The binder covers a largely helical surface of the DUF3263 domain-containing protein from Actinomycetes. Along one target helix, glycine, alanine and cysteine residues lie beside a tyrosine and a tryptophan, and a second, arginine-rich stretch of helix completes the site.

Target sequence: MHMTTTDPESRTGQSWCGRYAWLKGRGLPDDHPDVIEARQAVAYHRLARDIDRERGELSRAGVDRLRAKLSEAVAS

Starting binder sequence: NILKKYEIVKINKKTGEVIRIPLSENPEDQAEVKAEGDLPMSDEEIARRAKTFLRVYAAYMNEINPDYVYLPEFLDQ

Modelled complex:
Amino acid sequence: MHMTTTDPESRTGQSWCGRYAWLKGRGLPDDHPDVIEARQAVAYHRLARDIDRERGELSRAGVDRLRAKLSEAVAS
Amino acid sequence: NILKKYEIVKINKKTGEVIRIPLSENPEDQAEVKAEGDLPMSDEEIARRAKTFLRVYAAYMNEINPDYVYLPEFLDQ
Repeated sequence: MHMTTTDPESRTGQSWCGRYAWLKGRGLPDDHPDVIEARQAVAYHRLARDIDRERGELSRAGVDRLRAKLSEAVAS
Repeated sequence: NILKKYEIVKINKKTGEVIRIPLSENPEDQAEVKAEGDLPMSDEEIARRAKTFLRVYAAYMNEINPDYVYLPEFLDQ
């Protein structure tokens, strides 16, 4: 799956969920560019919310490991 | 309005507060369900799309917003 260039902050997580739901309700397939865009944006908002929820709970080492995982995901 | 029969039910996990939001009360959701100015849809097609929307929307909102439980509710008789 290609990573899209859309800014996931262009909509709220709730708005991206709604858009994904409407696209699927119209019968668009998972490989449709608009579906990929919405699904990737929802994944971002889910992760961002989890990071915000853990604010102050993560150790410095834990943060460093998460940064490394993100670098691996982009390179792979 | 047929979209009155299709609601998202939102339950606050800590307080038990229940909020019911019919699709008929959200213009953005209504526009997406009714298609973007294309040919008119039958009531059956509108209902089918509304049900699909609510199921998918609730699933994703439950992932993103863990403070609430989101449930689709279909009041078609």

The 77-residue minibinder meets this surface mainly through its second helix, using T52, F53, V56, Y57, Y60, M61 and I64. Its first helix touches target W22, and the loop after helix 2 reaches target R49 and R53. All structures and effects described here are computed predictions rather than measurements, and real binding may differ. Each variant is made from the best design so far, called the baseline, and compared with it.

## Variant 1: E32R

E32R, in helix 1 of the binder, is expected to hurt binding. Arginine rests against target W22, as glutamate does. Elsewhere, binder R49 gains contact with target R26, while binder N65 loses its hydrogen bond to target R49. A long, positive side chain may be a poor match for this arginine-rich surface. The starting design remains the baseline.

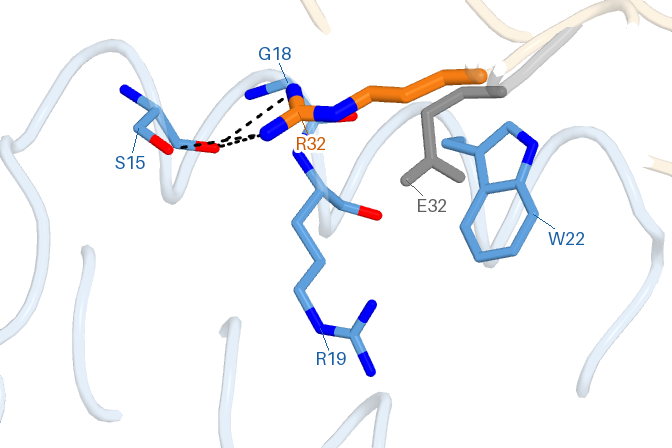
E32R is shown with the old side chain in gray, the new one in orange, and target S15, G18, R19 and W22 in blue. Only one of the repeated predictions is pictured each time, with dashes for its possible hydrogen bonds; the description keeps to bonds found in a majority of the models.

## Variant 2: E28P

With E28P, also in helix 1, the modelled interaction gets stronger. Neither residue holds a consistent contact with the target in this comparison, but salt bridges appear nearby: binder D29 pairs with target R11, and binder E32 with target R11 and R19. The hydrogen bond from binder N65 to target R49 is lost. Proline restricts the backbone and may settle helix 1 so that its acidic residues face the arginines. E28P joins the baseline.

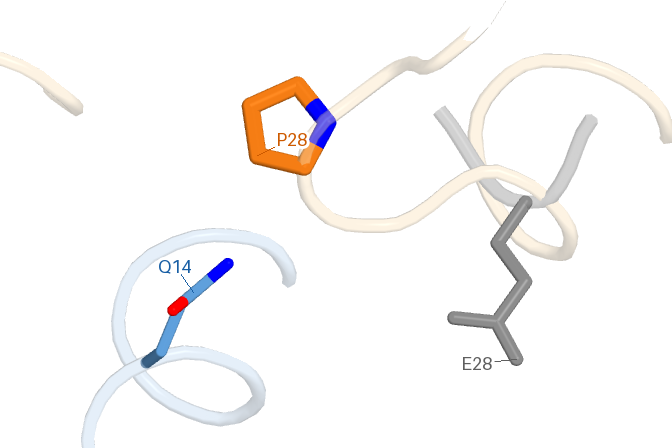
E28P is shown near target Q14, with the old binder laid onto the new pose.

## Variant 3: Y60F

The predicted effect of Y60F, in helix 2, is negative. Phenylalanine preserves the ring's packing against target C17, Y20 and V42, but lacks the hydroxyl that hydrogen-bonds to target Y20. A bulky ring with no polar group appears to suit this position less well, and the change is dropped.

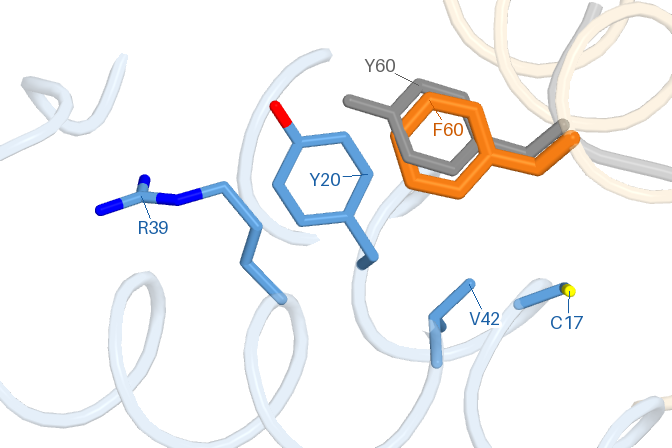
Y60F is shown among target C17, Y20, R39 and V42.

## Variant 4: Y60N

At the same position, Y60N is predicted to boost binding. Asparagine stays against target C17 and V42 while giving up both the packing and the hydrogen bond with target Y20, so that bond cannot be essential. Taken with the phenylalanine result, this suggests that the position favors a polar group and needs no ring, although no new contact explains the gain. The baseline now carries E28P and Y60N.

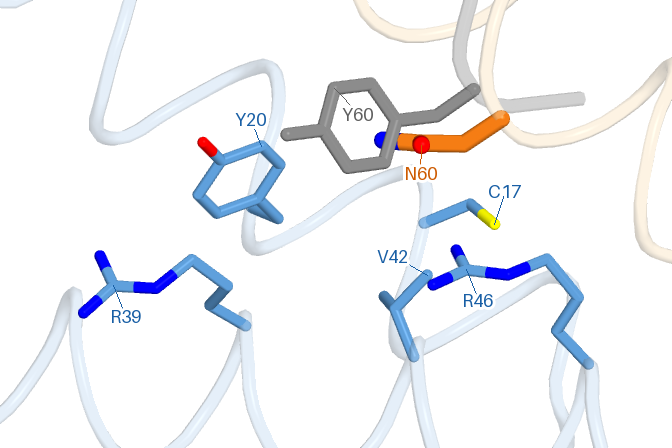
Y60N is shown with target C17, Y20, R39, V42 and R46.

## Variant 5: Y57V

Y57V, in helix 2, makes the modelled interaction much weaker. In the baseline, the tyrosine lies across target Q14, C17 and G18 and hydrogen-bonds to that glutamine. With valine, the binder cannot be placed reliably on the target, so its new contacts are unknown. Valine is short and branches at the β-carbon, next to the backbone, which could both limit its reach and unsettle the helix. Binder Y57 is kept.

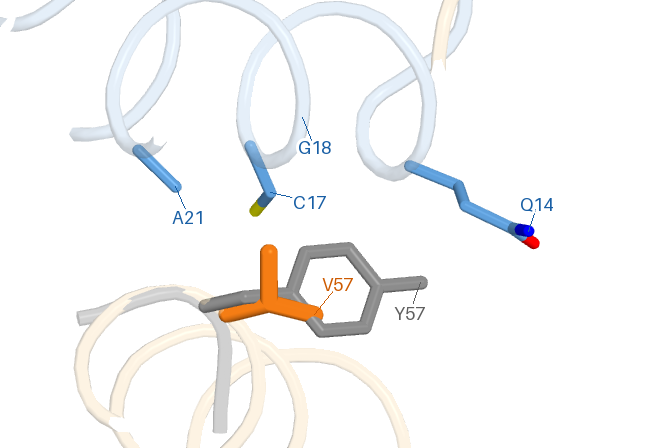
Y57V is shown beside target Q14, C17, G18 and A21.

## Variant 6: Y57I

Y57I is expected to hurt binding severely. The complex again has no dependable arrangement, leaving it unclear whether anything replaces the tyrosine's contacts with target Q14, C17 and G18. Isoleucine is a carbon larger than valine but shares its β-branch, so shape may be the common problem. The baseline is unchanged.

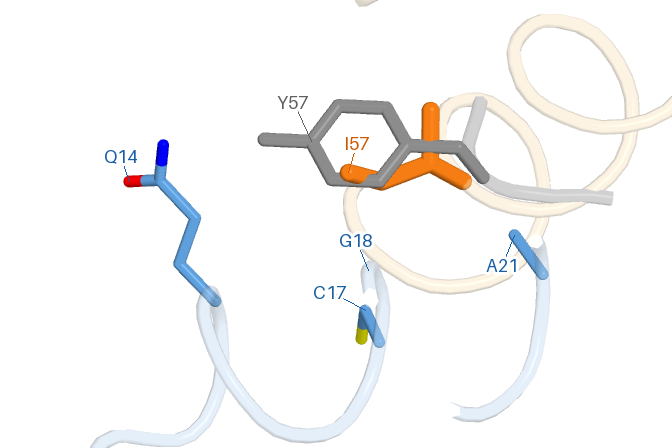
Y57I is shown beside target Q14, C17, G18 and A21.

## Variant 7: P28H

Back in helix 1, the predicted effect of P28H is neutral. Proline only grazes target Q14, and histidine finds no lasting partner. Binder D29 loses its salt bridge to target R11, and binder E36 its contact with target W22, at no evident net cost. Because histidine does about as well as proline, the earlier gain may owe more to removing glutamate than to stiffening the backbone. The baseline keeps P28.

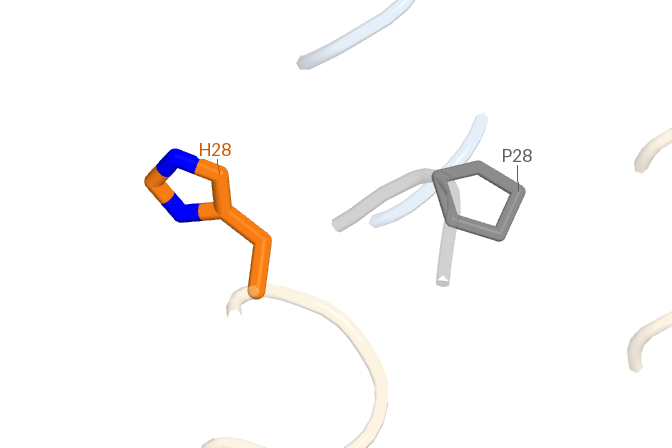
P28H is shown with the old binder laid onto the new pose and no target residue close enough to draw.

## Variant 8: D29Y

D29Y, at the next position in helix 1, is expected to help binding. The aspartate's salt bridge to target R11 gives way to tyrosine packing against target W22. Binder T52 also gains contact with target K24, while binder E32 loses a backbone hydrogen bond with target W22. Covering more of the broad tryptophan ring plausibly offers more than a surface ion pair that must compete with water. D29Y is carried forward with E28P and Y60N.

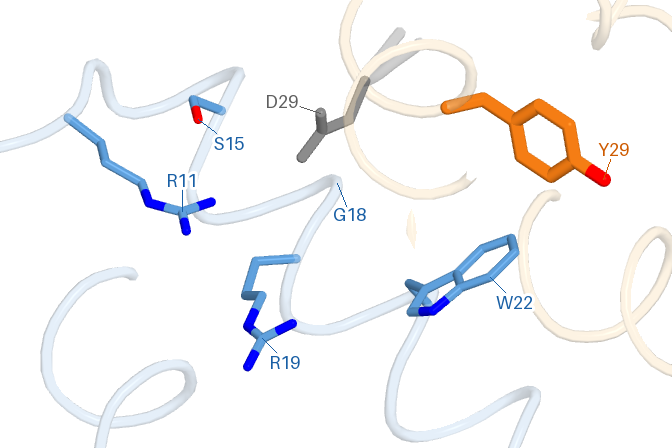
D29Y is shown with target R11, S15, G18, R19 and W22.

## Variant 9: I64N

I64N, at the end of helix 2, leaves the modelled interaction about as strong as before. Isoleucine sits against target G13, C17, H45 and R46. Asparagine retains only the R46 packing, but hydrogen-bonds to target R46 and to the backbone of target V42, and makes a backbone hydrogen bond with target R49. Binder D67 gains a salt bridge to target R53, and binder E63 loses contact with target R46. The polar contacts seem to offset the lost packing. The baseline retains I64.

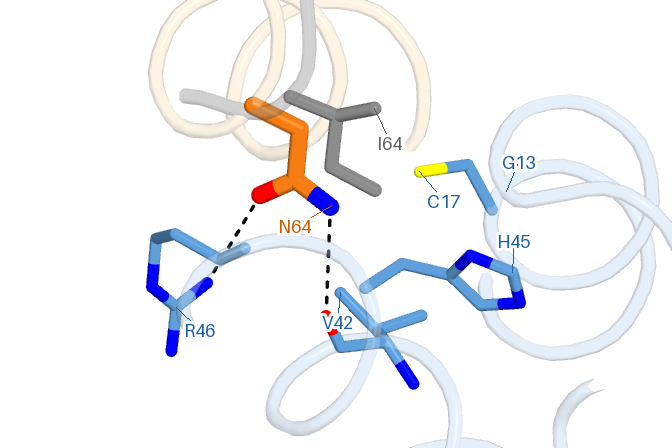
I64N is shown among target G13, C17, V42, H45 and R46.

## Variant 10: M61T

M61T, in helix 2, is predicted to diminish binding sharply. Methionine lies against target Q14 and C17, whereas the threonine variant yields no trustworthy placement from which to read contacts. A long, flexible side chain can mold itself to this patch, and short, polar threonine probably cannot. Threonine is also β-branched, so length, polarity and helix stability could each contribute. The change is not kept.

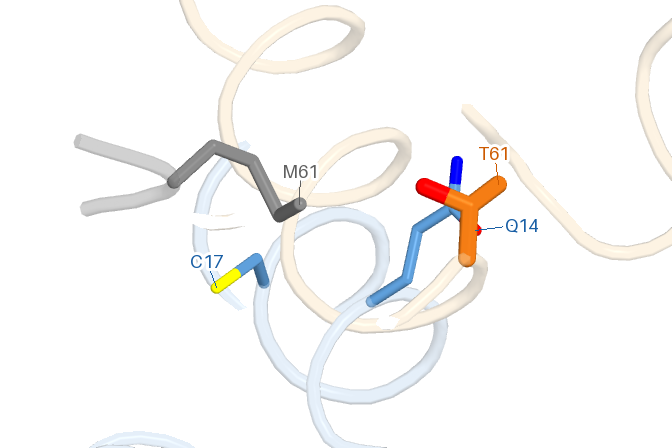
M61T is shown near target Q14 and C17, with the variant laid onto the earlier design's pose.

## Variant 11: E32S

E32S, in helix 1, is expected neither to help nor to hurt. Glutamate forms salt bridges with target R11 and R19 and rests against target R19 and W22, of which serine preserves only the tryptophan contact. Meanwhile, binder E36 gains packing and a salt bridge with target R26, and binder P66 meets target R53. These gains may compensate, or the original bridges may contribute little. E32 stays in the baseline.

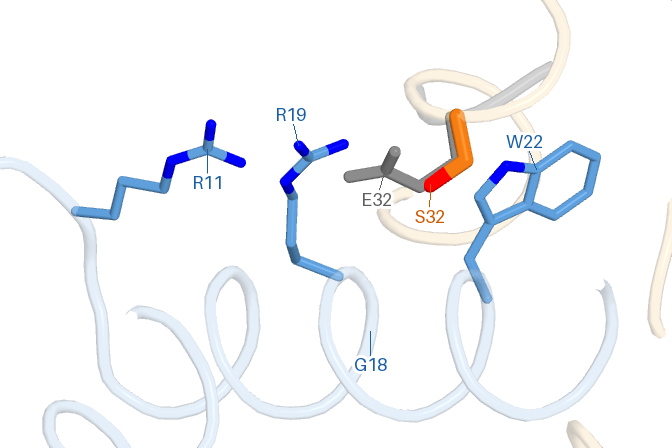
E32S is shown with target R11, G18, R19 and W22.

## Variant 12: E32W

With E32W, the modelled interaction gets weaker. Tryptophan touches target R11, R19 and W22 but cannot form the glutamate's salt bridges, while binder E36 gains one with target R26. Serine loses the same bridges without penalty, so the likelier difficulty is the bulk of a large ring beside the target arginines. The change is set aside.

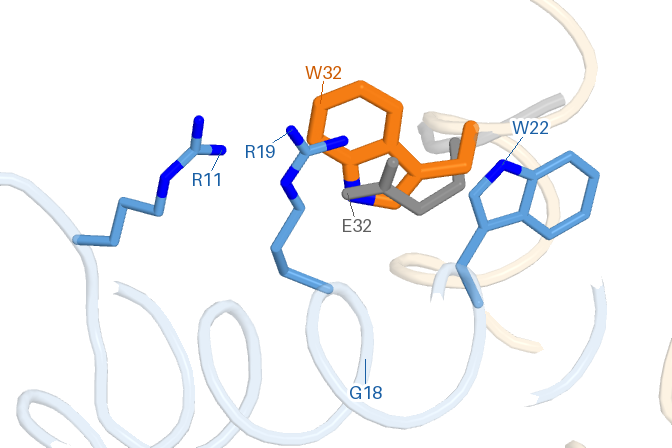
E32W is shown with target R11, G18, R19 and W22.

## Variant 13: I64V

Shortening the last residue of helix 2 with I64V has essentially no predicted effect. Valine reaches the same target residues as isoleucine: G13, C17, H45 and R46. The extra carbon therefore appears dispensable, and β-branching is tolerated at this end of the helix. The baseline stays as it is.

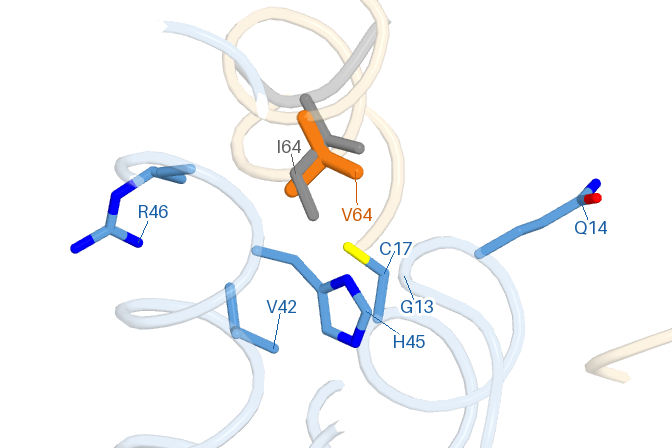
I64V is shown among target G13, Q14, C17, V42, H45 and R46.

## Variant 14: D67E

D67E, in the loop after helix 2, is predicted to leave binding much the same. Aspartate makes only marginal contact with target R49, and the longer glutamate has no persistent contact with the target. This fits a peripheral position where the change preserves charge and has little to disturb. Binder D67 is retained.

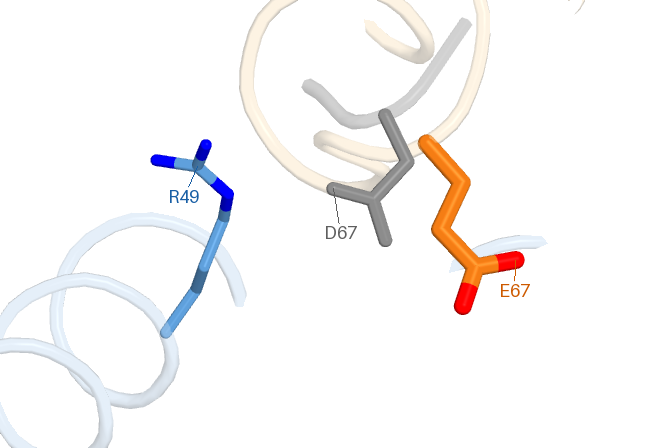
D67E is shown near target R49.

## Variant 15: E32R

Made on the baseline carrying E28P, Y60N and D29Y, E32R has a negative predicted effect. Contact with target W22 persists, but the salt bridges to target R11 and R19 are replaced by a positive charge close to both. A new bridge from binder E36 to target R26 does not make up the difference. Repulsion is a likely cause, and the serine and tryptophan results suggest that size matters too. Glutamate remains in the baseline.

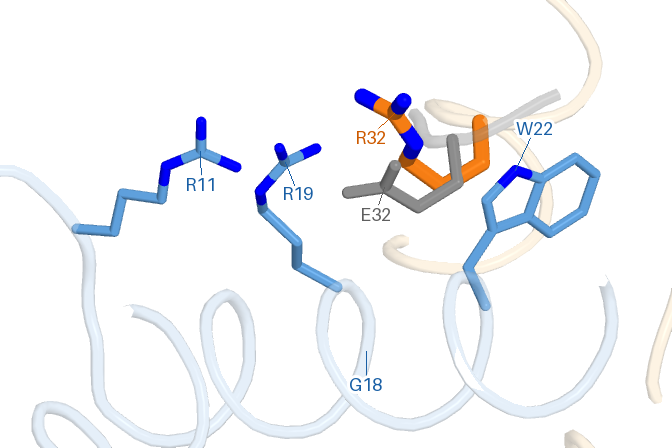
E32R is shown with target R11, G18, R19 and W22.

## Variant 16: Y57L

The modelled interaction holds roughly steady with Y57L, in helix 2. Leucine retains contact with target C17 but loses the hydrogen bond to target Q14 and the packing against target Q14 and G18. Binder D67 gains a salt bridge to target R53, and binder I64 loses contact with target H45. Neither the ring nor its hydroxyl seems necessary. Leucine is an isomer of isoleucine that branches farther from the backbone and suits helices better, which supports β-branching as the problem in Y57V and Y57I. The baseline keeps Y57.

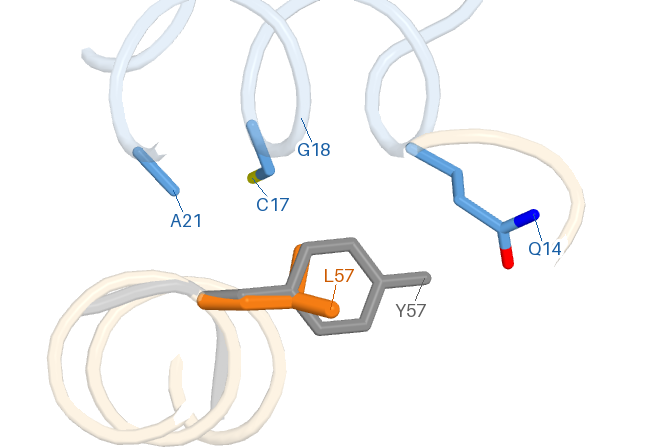
Y57L is shown beside target Q14, C17, G18 and A21.

## The final design

The best design carries E28P, Y60N and D29Y. It is predicted to bind much more strongly than the starting design, and its interface is modelled with confidence.

Final binder sequence: NILKKYEIVKINKKTGEVIRIPLSENPPYQAEVKAEGDLPMSDEEIARRAKTFLRVYAANMNEINPDYVYLPEFLDQ

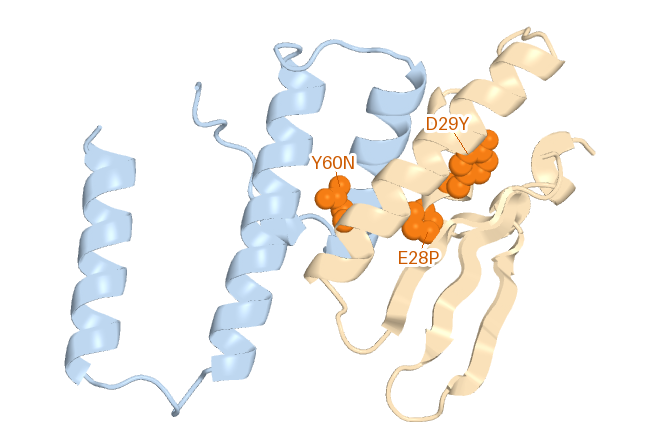
The whole final complex is shown with the target in pale blue, the binder in pale orange, and side chains that differ from the start as orange spheres.

## What the predictions favor

The predictions favor a binder helix that lays substantial nonpolar side chains over target C17, G18 and A21. Of the binder positions varied, 57 and 61 are the most sensitive. Position 57 accepts tyrosine or leucine, position 61 favors methionine over threonine, and the β-branched replacements tried at both carry large predicted penalties. Between them, binder position 60 does best with small, polar asparagine and worst with phenylalanine. Binder T52, F53 and V56 extend the contact toward target W22, K24 and G25, although their preferences are untested.

On binder helix 1, the predictions favor tyrosine at position 29 against target W22, and proline or histidine over glutamate at position 28. Binder position 32 suits an acidic or small side chain, and bulky or positive residues are best avoided there, beside target R11 and R19. The other end of the interface is more permissive: binder position 64 accepts either aliphatic packing or asparagine's hydrogen bonds, and position 67 takes either acidic residue.